# Shaping a minibinder against an Actinomadura DUF3558 protein

A glutamate sits on a strand of this DUF3558 domain-containing protein from Actinomadura, bringing negative charge close to a patch of leucines and a helix bearing isoleucine and arginine. Together with the neighbouring loops, these formed the site for a 63-residue minibinder.

Target sequence, possibly one domain of the protein: MSIMLRAFTAGIAVAALATGCKESASDVPTPPPADLRPVTDSVPYLCDLVPEQAWRQVTGLTASVNARWVNGPQADNGLCLADAAGLEAPLGIEWTYNDGERILGVQQRAWDDRGAHPIPKELGRGLAGVAQTAGGNPRPNFVVALFKCGKRKTLISIDFAPVVRGRDAVQDMVEFMRIAERRFGVVHGCTPG

Starting binder: SARLYYFLRHLMYIKGYDSFTVEPAKRIPDDPDGEWYRVEFSGEKGTSYYFIKNDKDFTVIKE

Structure prediction before any mutation:
Amino acid sequence: MSIMLRAFTAGIAVAALATGCKESASDVPTPPPADLRPVTDSVPYLCDLVPEQAWRQVTGLTASVNARWVNGPQADNGLCLADAAGLEAPLGIEWTYNDGERILGVQQRAWDDRGAHPIPKELGRGLAGVAQTAGGNPRPNFVVALFKCGKRKTLISIDFAPVVRGRDAVQDMVEFMRIAERRFGVVHGCTPG
Amino acid sequence: SARLYYFLRHLMYIKGYDSFTVEPAKRIPDDPDGEWYRVEFSGEKGTSYYFIKNDKDFTVIKE
Repeated sequence: MSIMLRAFTAGIAVAALATGCKESASDVPTPPPADLRPVTDSVPYLCDLVPEQAWRQVTGLTASVNARWVNGPQADNGLCLADAAGLEAPLGIEWTYNDGERILGVQQRAWDDRGAHPIPKELGRGLAGVAQTAGGNPRPNFVVALFKCGKRKTLISIDFAPVVRGRDAVQDMVEFMRIAERRFGVVHGCTPG
Repeated sequence: SARLYYFLRHLMYIKGYDSFTVEPAKRIPDDPDGEWYRVEFSGEKGTSYYFIKNDKDFTVIKE
């Protein structure tokens, strides 16, 4: 959205003073107020792990979403992509039981000096970051966690569309990861911890 | 394409590699769609993976 602001005198000048110095602003409709309430867990889920209503609240996206695990169920890893009309994969989730220490290391190096935040220790080891790109990165939000689920060292990462204005993207990423770890335990029959 | 990027990142991790490159390509000179991406992984020098652009099933040909 591109808006150019022009100063003008209002008030009684609404009464058509021949204020030849006024130029009309854009006719762009006012967007609805952002929903700034905390992320909460609820059915139904996208990719089994992300509450759809919370994700729509956070991103403001209203289009129909089709989420699919690429190549169906896998015993030790997964990739899920959720597509929406006019928007390619505004949500992506991956998990693996294998090599999570190395994968986290790759991600930590990729985010070095880019303003990433460590996730809370109760979620394991990981980071949450917002990619900064001119021209609008369609999925700037990235959160990754390495945690134990039962005896299995497990890595989950979540990439998703920008949060609506006024939201704290890092806090939203942390809450989505908290829910995702809990959901992973339910879906895969293990206790996160 | 964002979908292809996430697929390749996941595949890179599962294969145990650290990086990959992507470039537009034709597999054959007269490919009517001209809509392939050639992918090379750091751990498989000399091997090319060809992905159809905008293919939701991630059709691949290994050469």

All structures here were computed, and every effect on binding comes from a calculated interface score rather than a measurement.

That glutamate is E94. The binder laid its first helix across the site, from the target's E88 loop, over L81 and L79, to E94 and I103. Further along the binder, a loop approached the target's R68 and V70. Below, residues numbered above 63 are the target's, and the rest are the binder's unless stated otherwise. Each variant was made from, and compared with, the best design so far, called the incumbent.

## 1. S1N, A2G and R3N

S1 hydrogen-bonded to E88, as did the backbones of A2 and R3. R3 also lay against L81 and formed a salt bridge with D83, though close to the like-charged R68.

By the model, this variant was far less likely to bind, and the starting design stayed. No reliable placement emerged. Losing the salt bridge and putting flexible glycine in a helix are both plausible costs, but the edits cannot be separated.

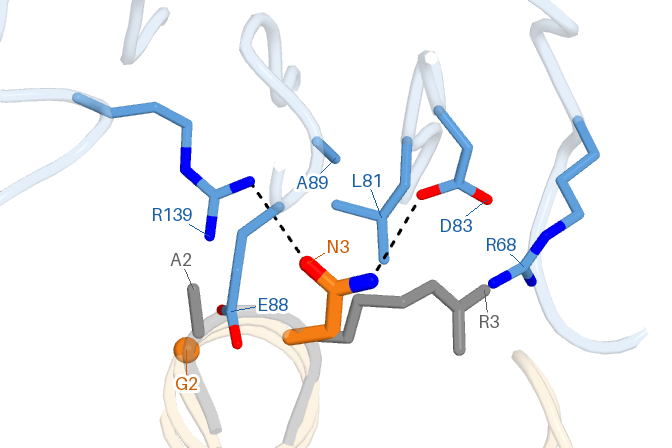
R3N and A2G near the target's L81, D83 and E88, with old side chains gray, new ones orange and target residues blue. Each close-up shows one of several predicted models, with close polar atoms joined by dashes; the discussion ignores those that don't recur across predictions.

## 2. Y13H

Y13, on the binder's helix, rested against E94 and I103. It hydrogen-bonded to Q107 and, through its backbone, to R102.

The variant was superior by the score and became the incumbent. H13 kept the contacts with E94 and I103, and hydrogen-bonded to E94 in place of Q107. H10 also came against E94, while R9 lost its salt bridge there. A smaller polar side chain may have fitted better beside the glutamate.

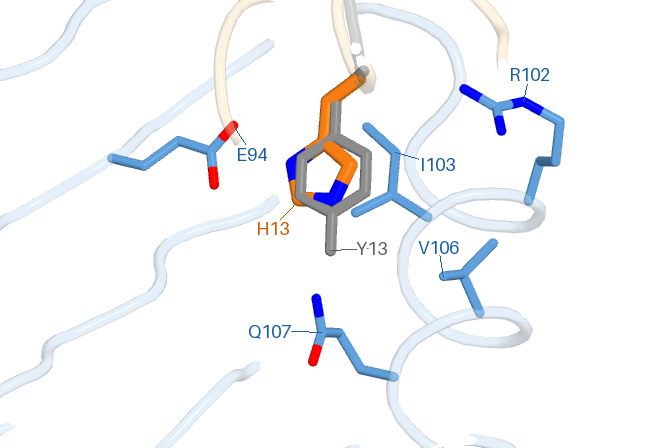
Y13H with the target's E94, R102, I103 and Q107.

## 3. A2R and L4A

A2 touched E88 and made a backbone hydrogen bond to it. L4, in the same helix, had no lasting contact with the target.

The model judged this pair more likely to bind, so both edits were carried forward. R2 kept the E88 contacts and extended to A89, while A4 stayed clear of the target. Y6 gained G92 and let go of R139. Arginine's length and positive charge plausibly suit this acidic loop, although L4A may have contributed.

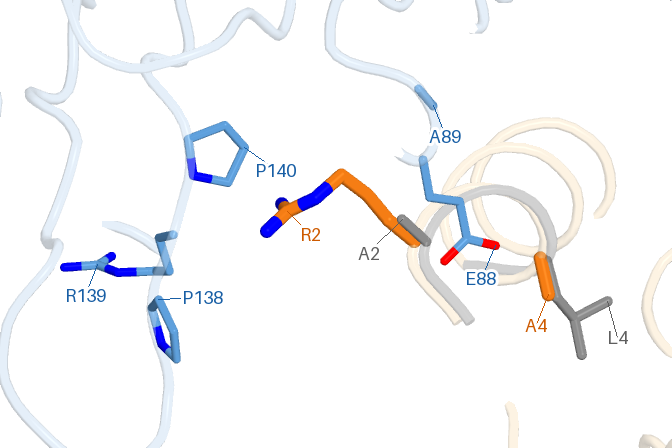
A2R and L4A by the target's E88, A89 and R139.

## 4. H13D, D55N and K56P

H13 sat against E94 and I103, hydrogen-bonding to the glutamate. In the binder's loop, D55 made no steady contact and K56 leaned on R68.

This combination was superior by the score and took over as incumbent. D13 still touched E94 and I103 and kept a backbone bond to R102, but put like charge beside E94, so its own contacts do not explain the gain. N55 stayed off the target, and P56 made a backbone hydrogen bond to R68. D57 gained contact and a hydrogen bond with N71, and R9 reached F142. Proline may have steadied the loop, but no edit can be credited alone.

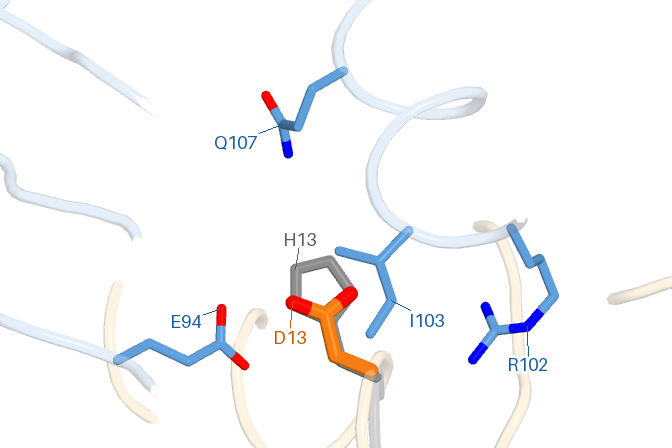
H13D among the target's E94, R102, I103 and Q107.

## 5. F7A and D18E

F7 covered the hydrophobic V70 and L79. D18, on a binder strand, formed a salt bridge with R102 and touched V106.

The result was far inferior by the score, and neither edit was kept. A7 only grazed L79, and E18 scarcely reached R102 or V106, though F58 settled on V70. Stripping the ring from a hydrophobic patch and losing the salt bridge could each have hurt.

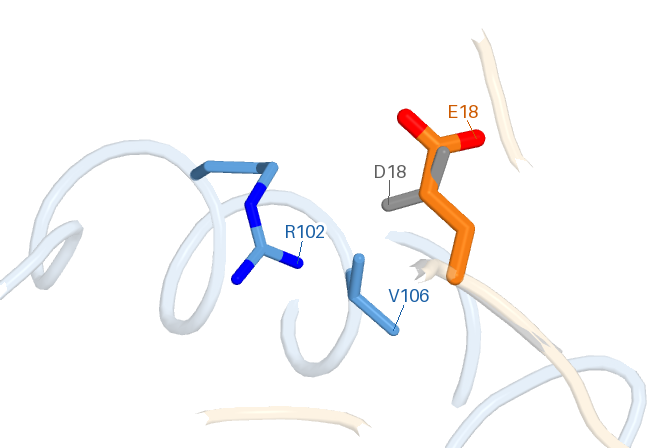
D18E near the target's R102 and V106, with the old binder laid onto the new pose.

## 6. P56L

P56 met R68 through a backbone hydrogen bond.

With leucine there, the design was about as likely to bind, by the model, and the incumbent stayed. L56 lay against R68 instead of bonding to it. One contact may have offset the other, which suggests that proline's rigidity was not essential.

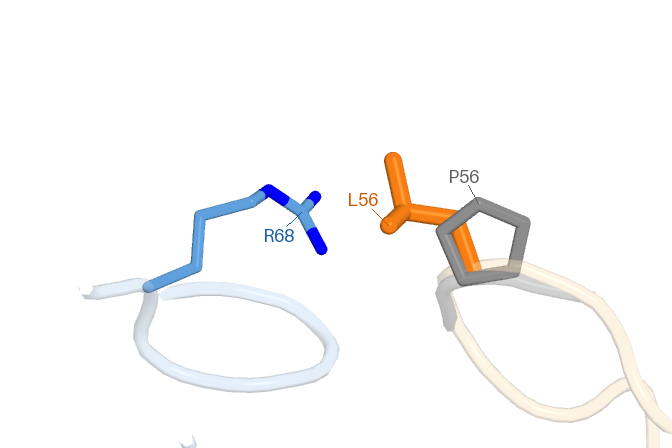
P56L beside the target's R68.

## 7. F7V

The ring of F7 spanned V70 and L79.

This single edit left the design far less likely to bind, by the model, and was dropped. V7 touched only L79, and the binder shifted. F58 met V70, and V60 and D57 made new backbone bonds with N71, but P56 lost its bond to R68 and D57 its salt bridge there. Valine is hydrophobic but probably too short to span the patch, and its branching also suits helices poorly.

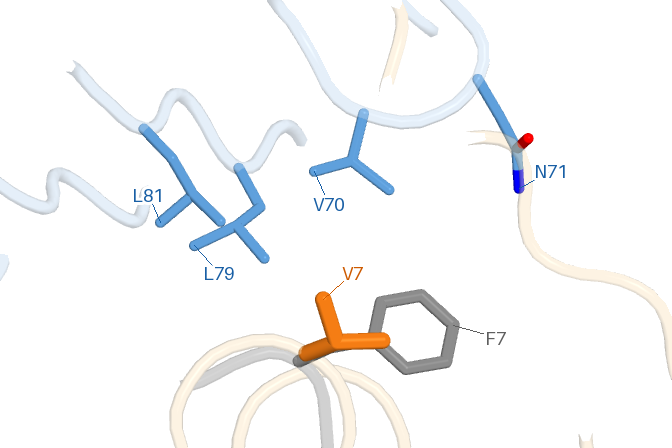
F7V with the target's V70, N71, L79 and L81.

## 8. R2N

R2 lay along E88 and A89 near the start of the helix.

The score ranked asparagine far inferior, so arginine remained. The model could not place this variant with confidence. Asparagine lacks arginine's reach and charge, but so did the alanine of earlier designs. Its weaker tendency to form helix may therefore have mattered too.

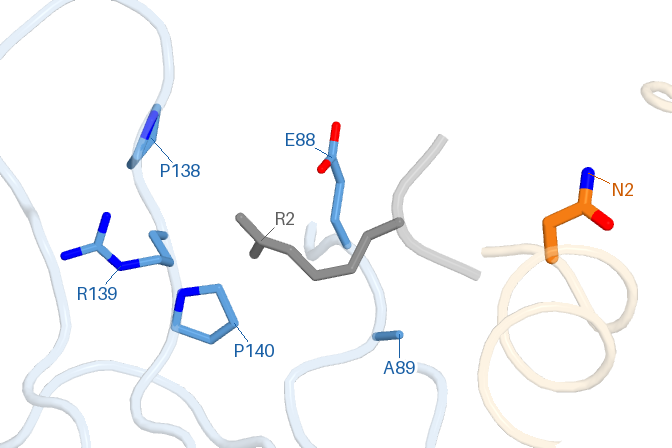
R2N near the target's E88 and A89, with the variant laid onto the earlier design's pose.

## 9. D18E and D57H

Each aspartate formed a salt bridge with a target arginine, D18 with R102 and D57 with R68. D18 also touched V106, and D57 hydrogen-bonded to N71.

By the model, binding became far less likely, and the incumbent held. There was no trustworthy pose to inspect. Histidine would remove the negative charge facing R68, while glutamate keeps its charge but carries it further out. Either might have disturbed a salt bridge.

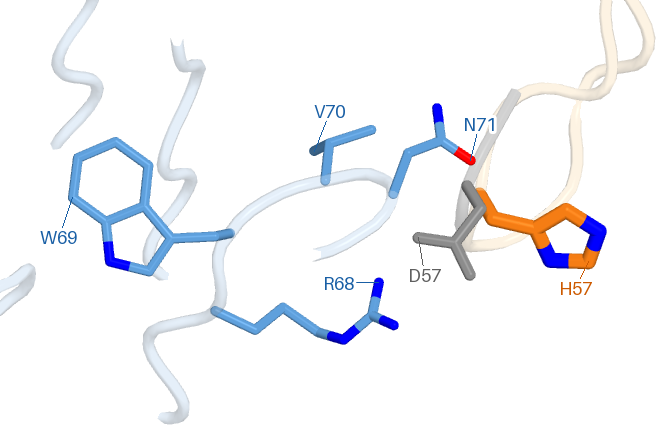
D57H near the target's R68, V70 and N71, with the variant laid onto the earlier design's pose.

## 10. R9K, Y17N and D57Y

R9 touched F142 and paired with D159. Y17, in a loop, bonded to R102 through its backbone, and D57 engaged R68 and N71.

Far inferior by the score, this variant was set aside. Its position on the target was uncertain. Lysine lacks arginine's broad hydrogen-bonding tip, and tyrosine cannot form a salt bridge with R68, but the loss cannot be assigned to any one edit.

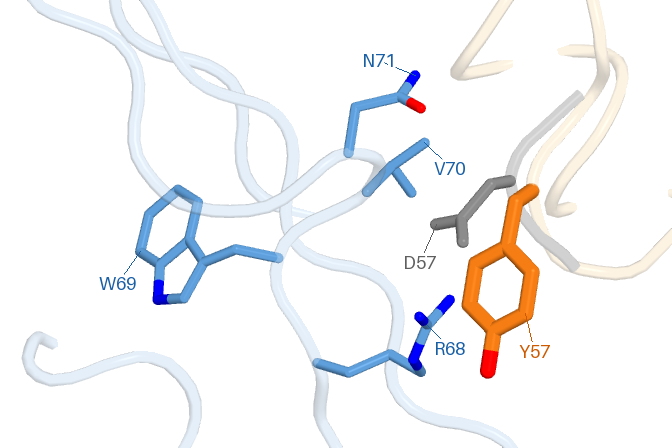
D57Y near the target's R68, V70 and N71, with the variant laid onto the earlier design's pose.

## 11. R2Y and D13A

R2 contacted E88 and A89, while D13 sat against E94 and I103 with its backbone bonded to R102.

The model rated the pair far less likely to bind, and both were discarded. The binder moved, with Y2 reaching the target's V14 and its loop from G136 to R139. A13 kept I103 and R102 but left E94. Y6 regained R139, and R9 its salt bridge with E94. These new contacts do not explain the loss, though the tyrosine may have drawn the helix into a poorer position.

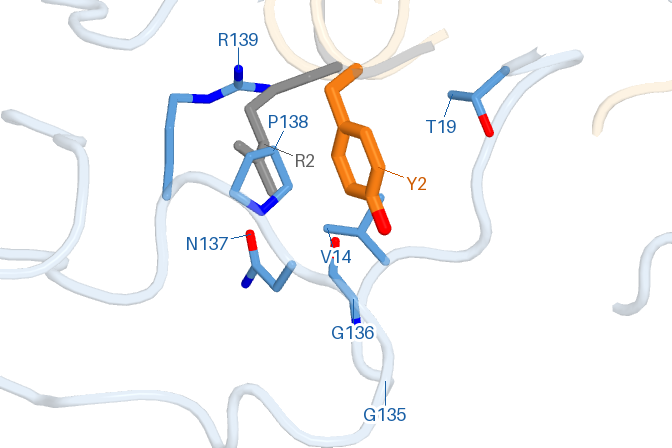
R2Y near the target's V14, N137, P138 and R139, with the old binder laid onto the new pose.

## 12. F7W

F7 occupied the space over V70 and L79.

Tryptophan proved far inferior by the score, and phenylalanine stayed. No dependable binding pose was found. The larger ring probably crowded the site. Taken with the valine result, this suggests a narrow size preference at position 7.

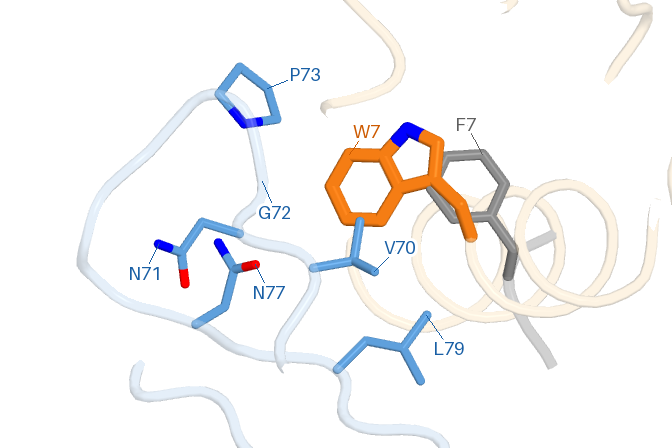
F7W among the target's V70, N71, N77 and L79.

## 13. R2A, H10W and D13R

R2 touched E88 and A89. H10 hydrogen-bonded to N77 and E94 and lay against G78 and L79, with D13 nearby at E94 and I103.

This variant was less likely to bind, by the model, and did not displace the incumbent. A2 kept E88 but lost A89, and W10 bonded to N77 but no longer to E94. R13 formed a salt bridge with E94 and a hydrogen bond to S157. Elsewhere, R9 paired with E94 and left F142, and D57 loosened from N71. Those losses may have outweighed the better charge pairing, though arginine at 13 was not tested alone.

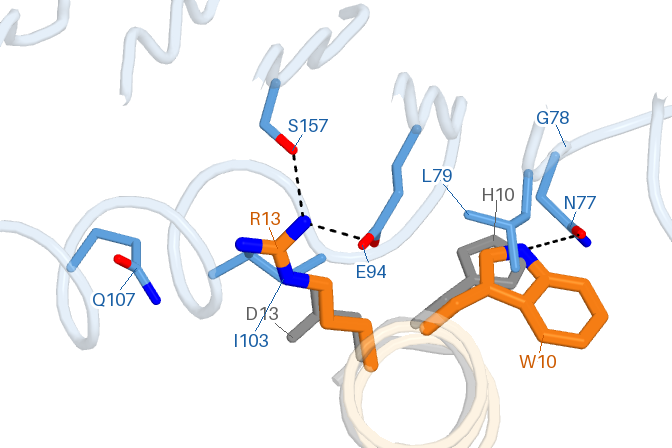
H10W and D13R with the target's N77, L79, E94, I103 and S157.

## 14. R2Q and Y6R

R2 met E88 and A89, and the ring of Y6 lay against L81, A89, G92 and D159.

By the score the variant was far inferior, leaving the incumbent in place. The binder shifted, and neither Q2 nor R6 held a steady contact. R9 lost F142 and D159, and H10 no longer lay against N77. A flexible, charged arginine may be a poor substitute for a ring on this partly hydrophobic surface, but R2Q could share the blame.

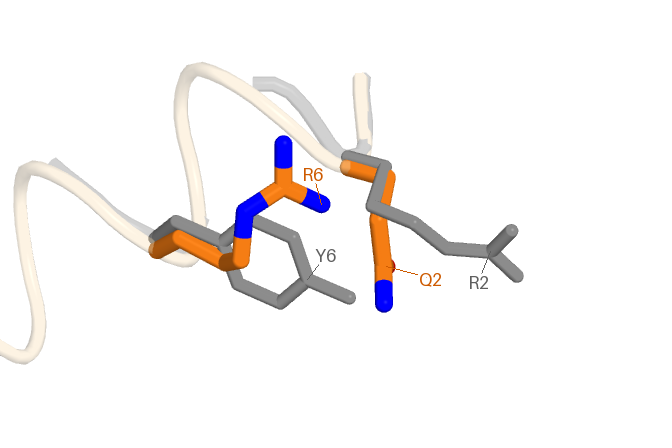
Y6R and R2Q, with the old binder laid onto the new pose and no target residue close enough to be drawn.

## 15. R9L, D13Y and F58W

R9 engaged F142 and D159, D13 touched E94 and I103, and F58 only brushed V70 and L81.

The model found this variant far less likely to bind, and it was not adopted. It yielded no convincing pose. Leucine cannot pair with D159, and the larger rings may have added crowding, though tyrosine at 13 had been accommodated in the starting design.

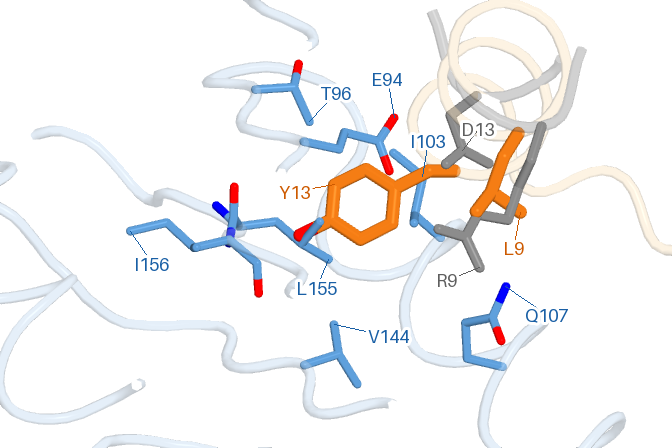
D13Y and R9L near the target's E94, I103 and V144, with the variant laid onto the earlier design's pose.

## The best design

Variant 4 was the overall best, differing from the start by A2R, L4A, Y13D, D55N and K56P. It was far superior to the starting design by the score, and its interface was predicted with confidence.

Final binder: SRRAYYFLRHLMDIKGYDSFTVEPAKRIPDDPDGEWYRVEFSGEKGTSYYFIKNNPDFTVIKE

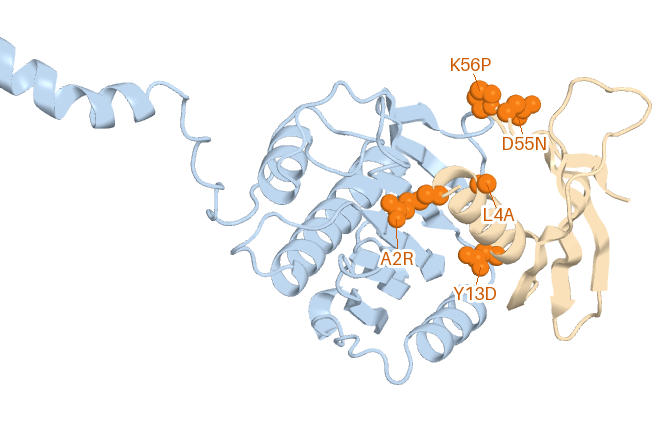
The whole final complex, with the target pale blue, the binder pale orange and side chains that differ from the start as orange spheres.

## What this target wants

The predictions favored a helix with rings at its centre and charges around them. The clearest preference was phenylalanine at binder position 7, over V70 and L79. Beside it, Y6 covered L81 and G92, and H10 bonded to N77 and E94. Arginine at 2 lay along E88 and A89, while R3 and R9 paired with D83 and D159. Beyond the helix, D18 and D57 paired with R102 and R68. The evidence for positions 3, 6, 9, 10, 18 and 57 rests on contacts and combined edits, so it is less firm.

At position 13, histidine was favored over tyrosine, and aspartate appeared in the best design despite the nearby E94, which suggests a modestly sized polar side chain. Position 56 accepted proline or leucine.

The predictions argued against valine or tryptophan at 7 and asparagine at 2. More tentatively, they disfavored replacing the ring at 6 or disturbing the salt bridges around the interface.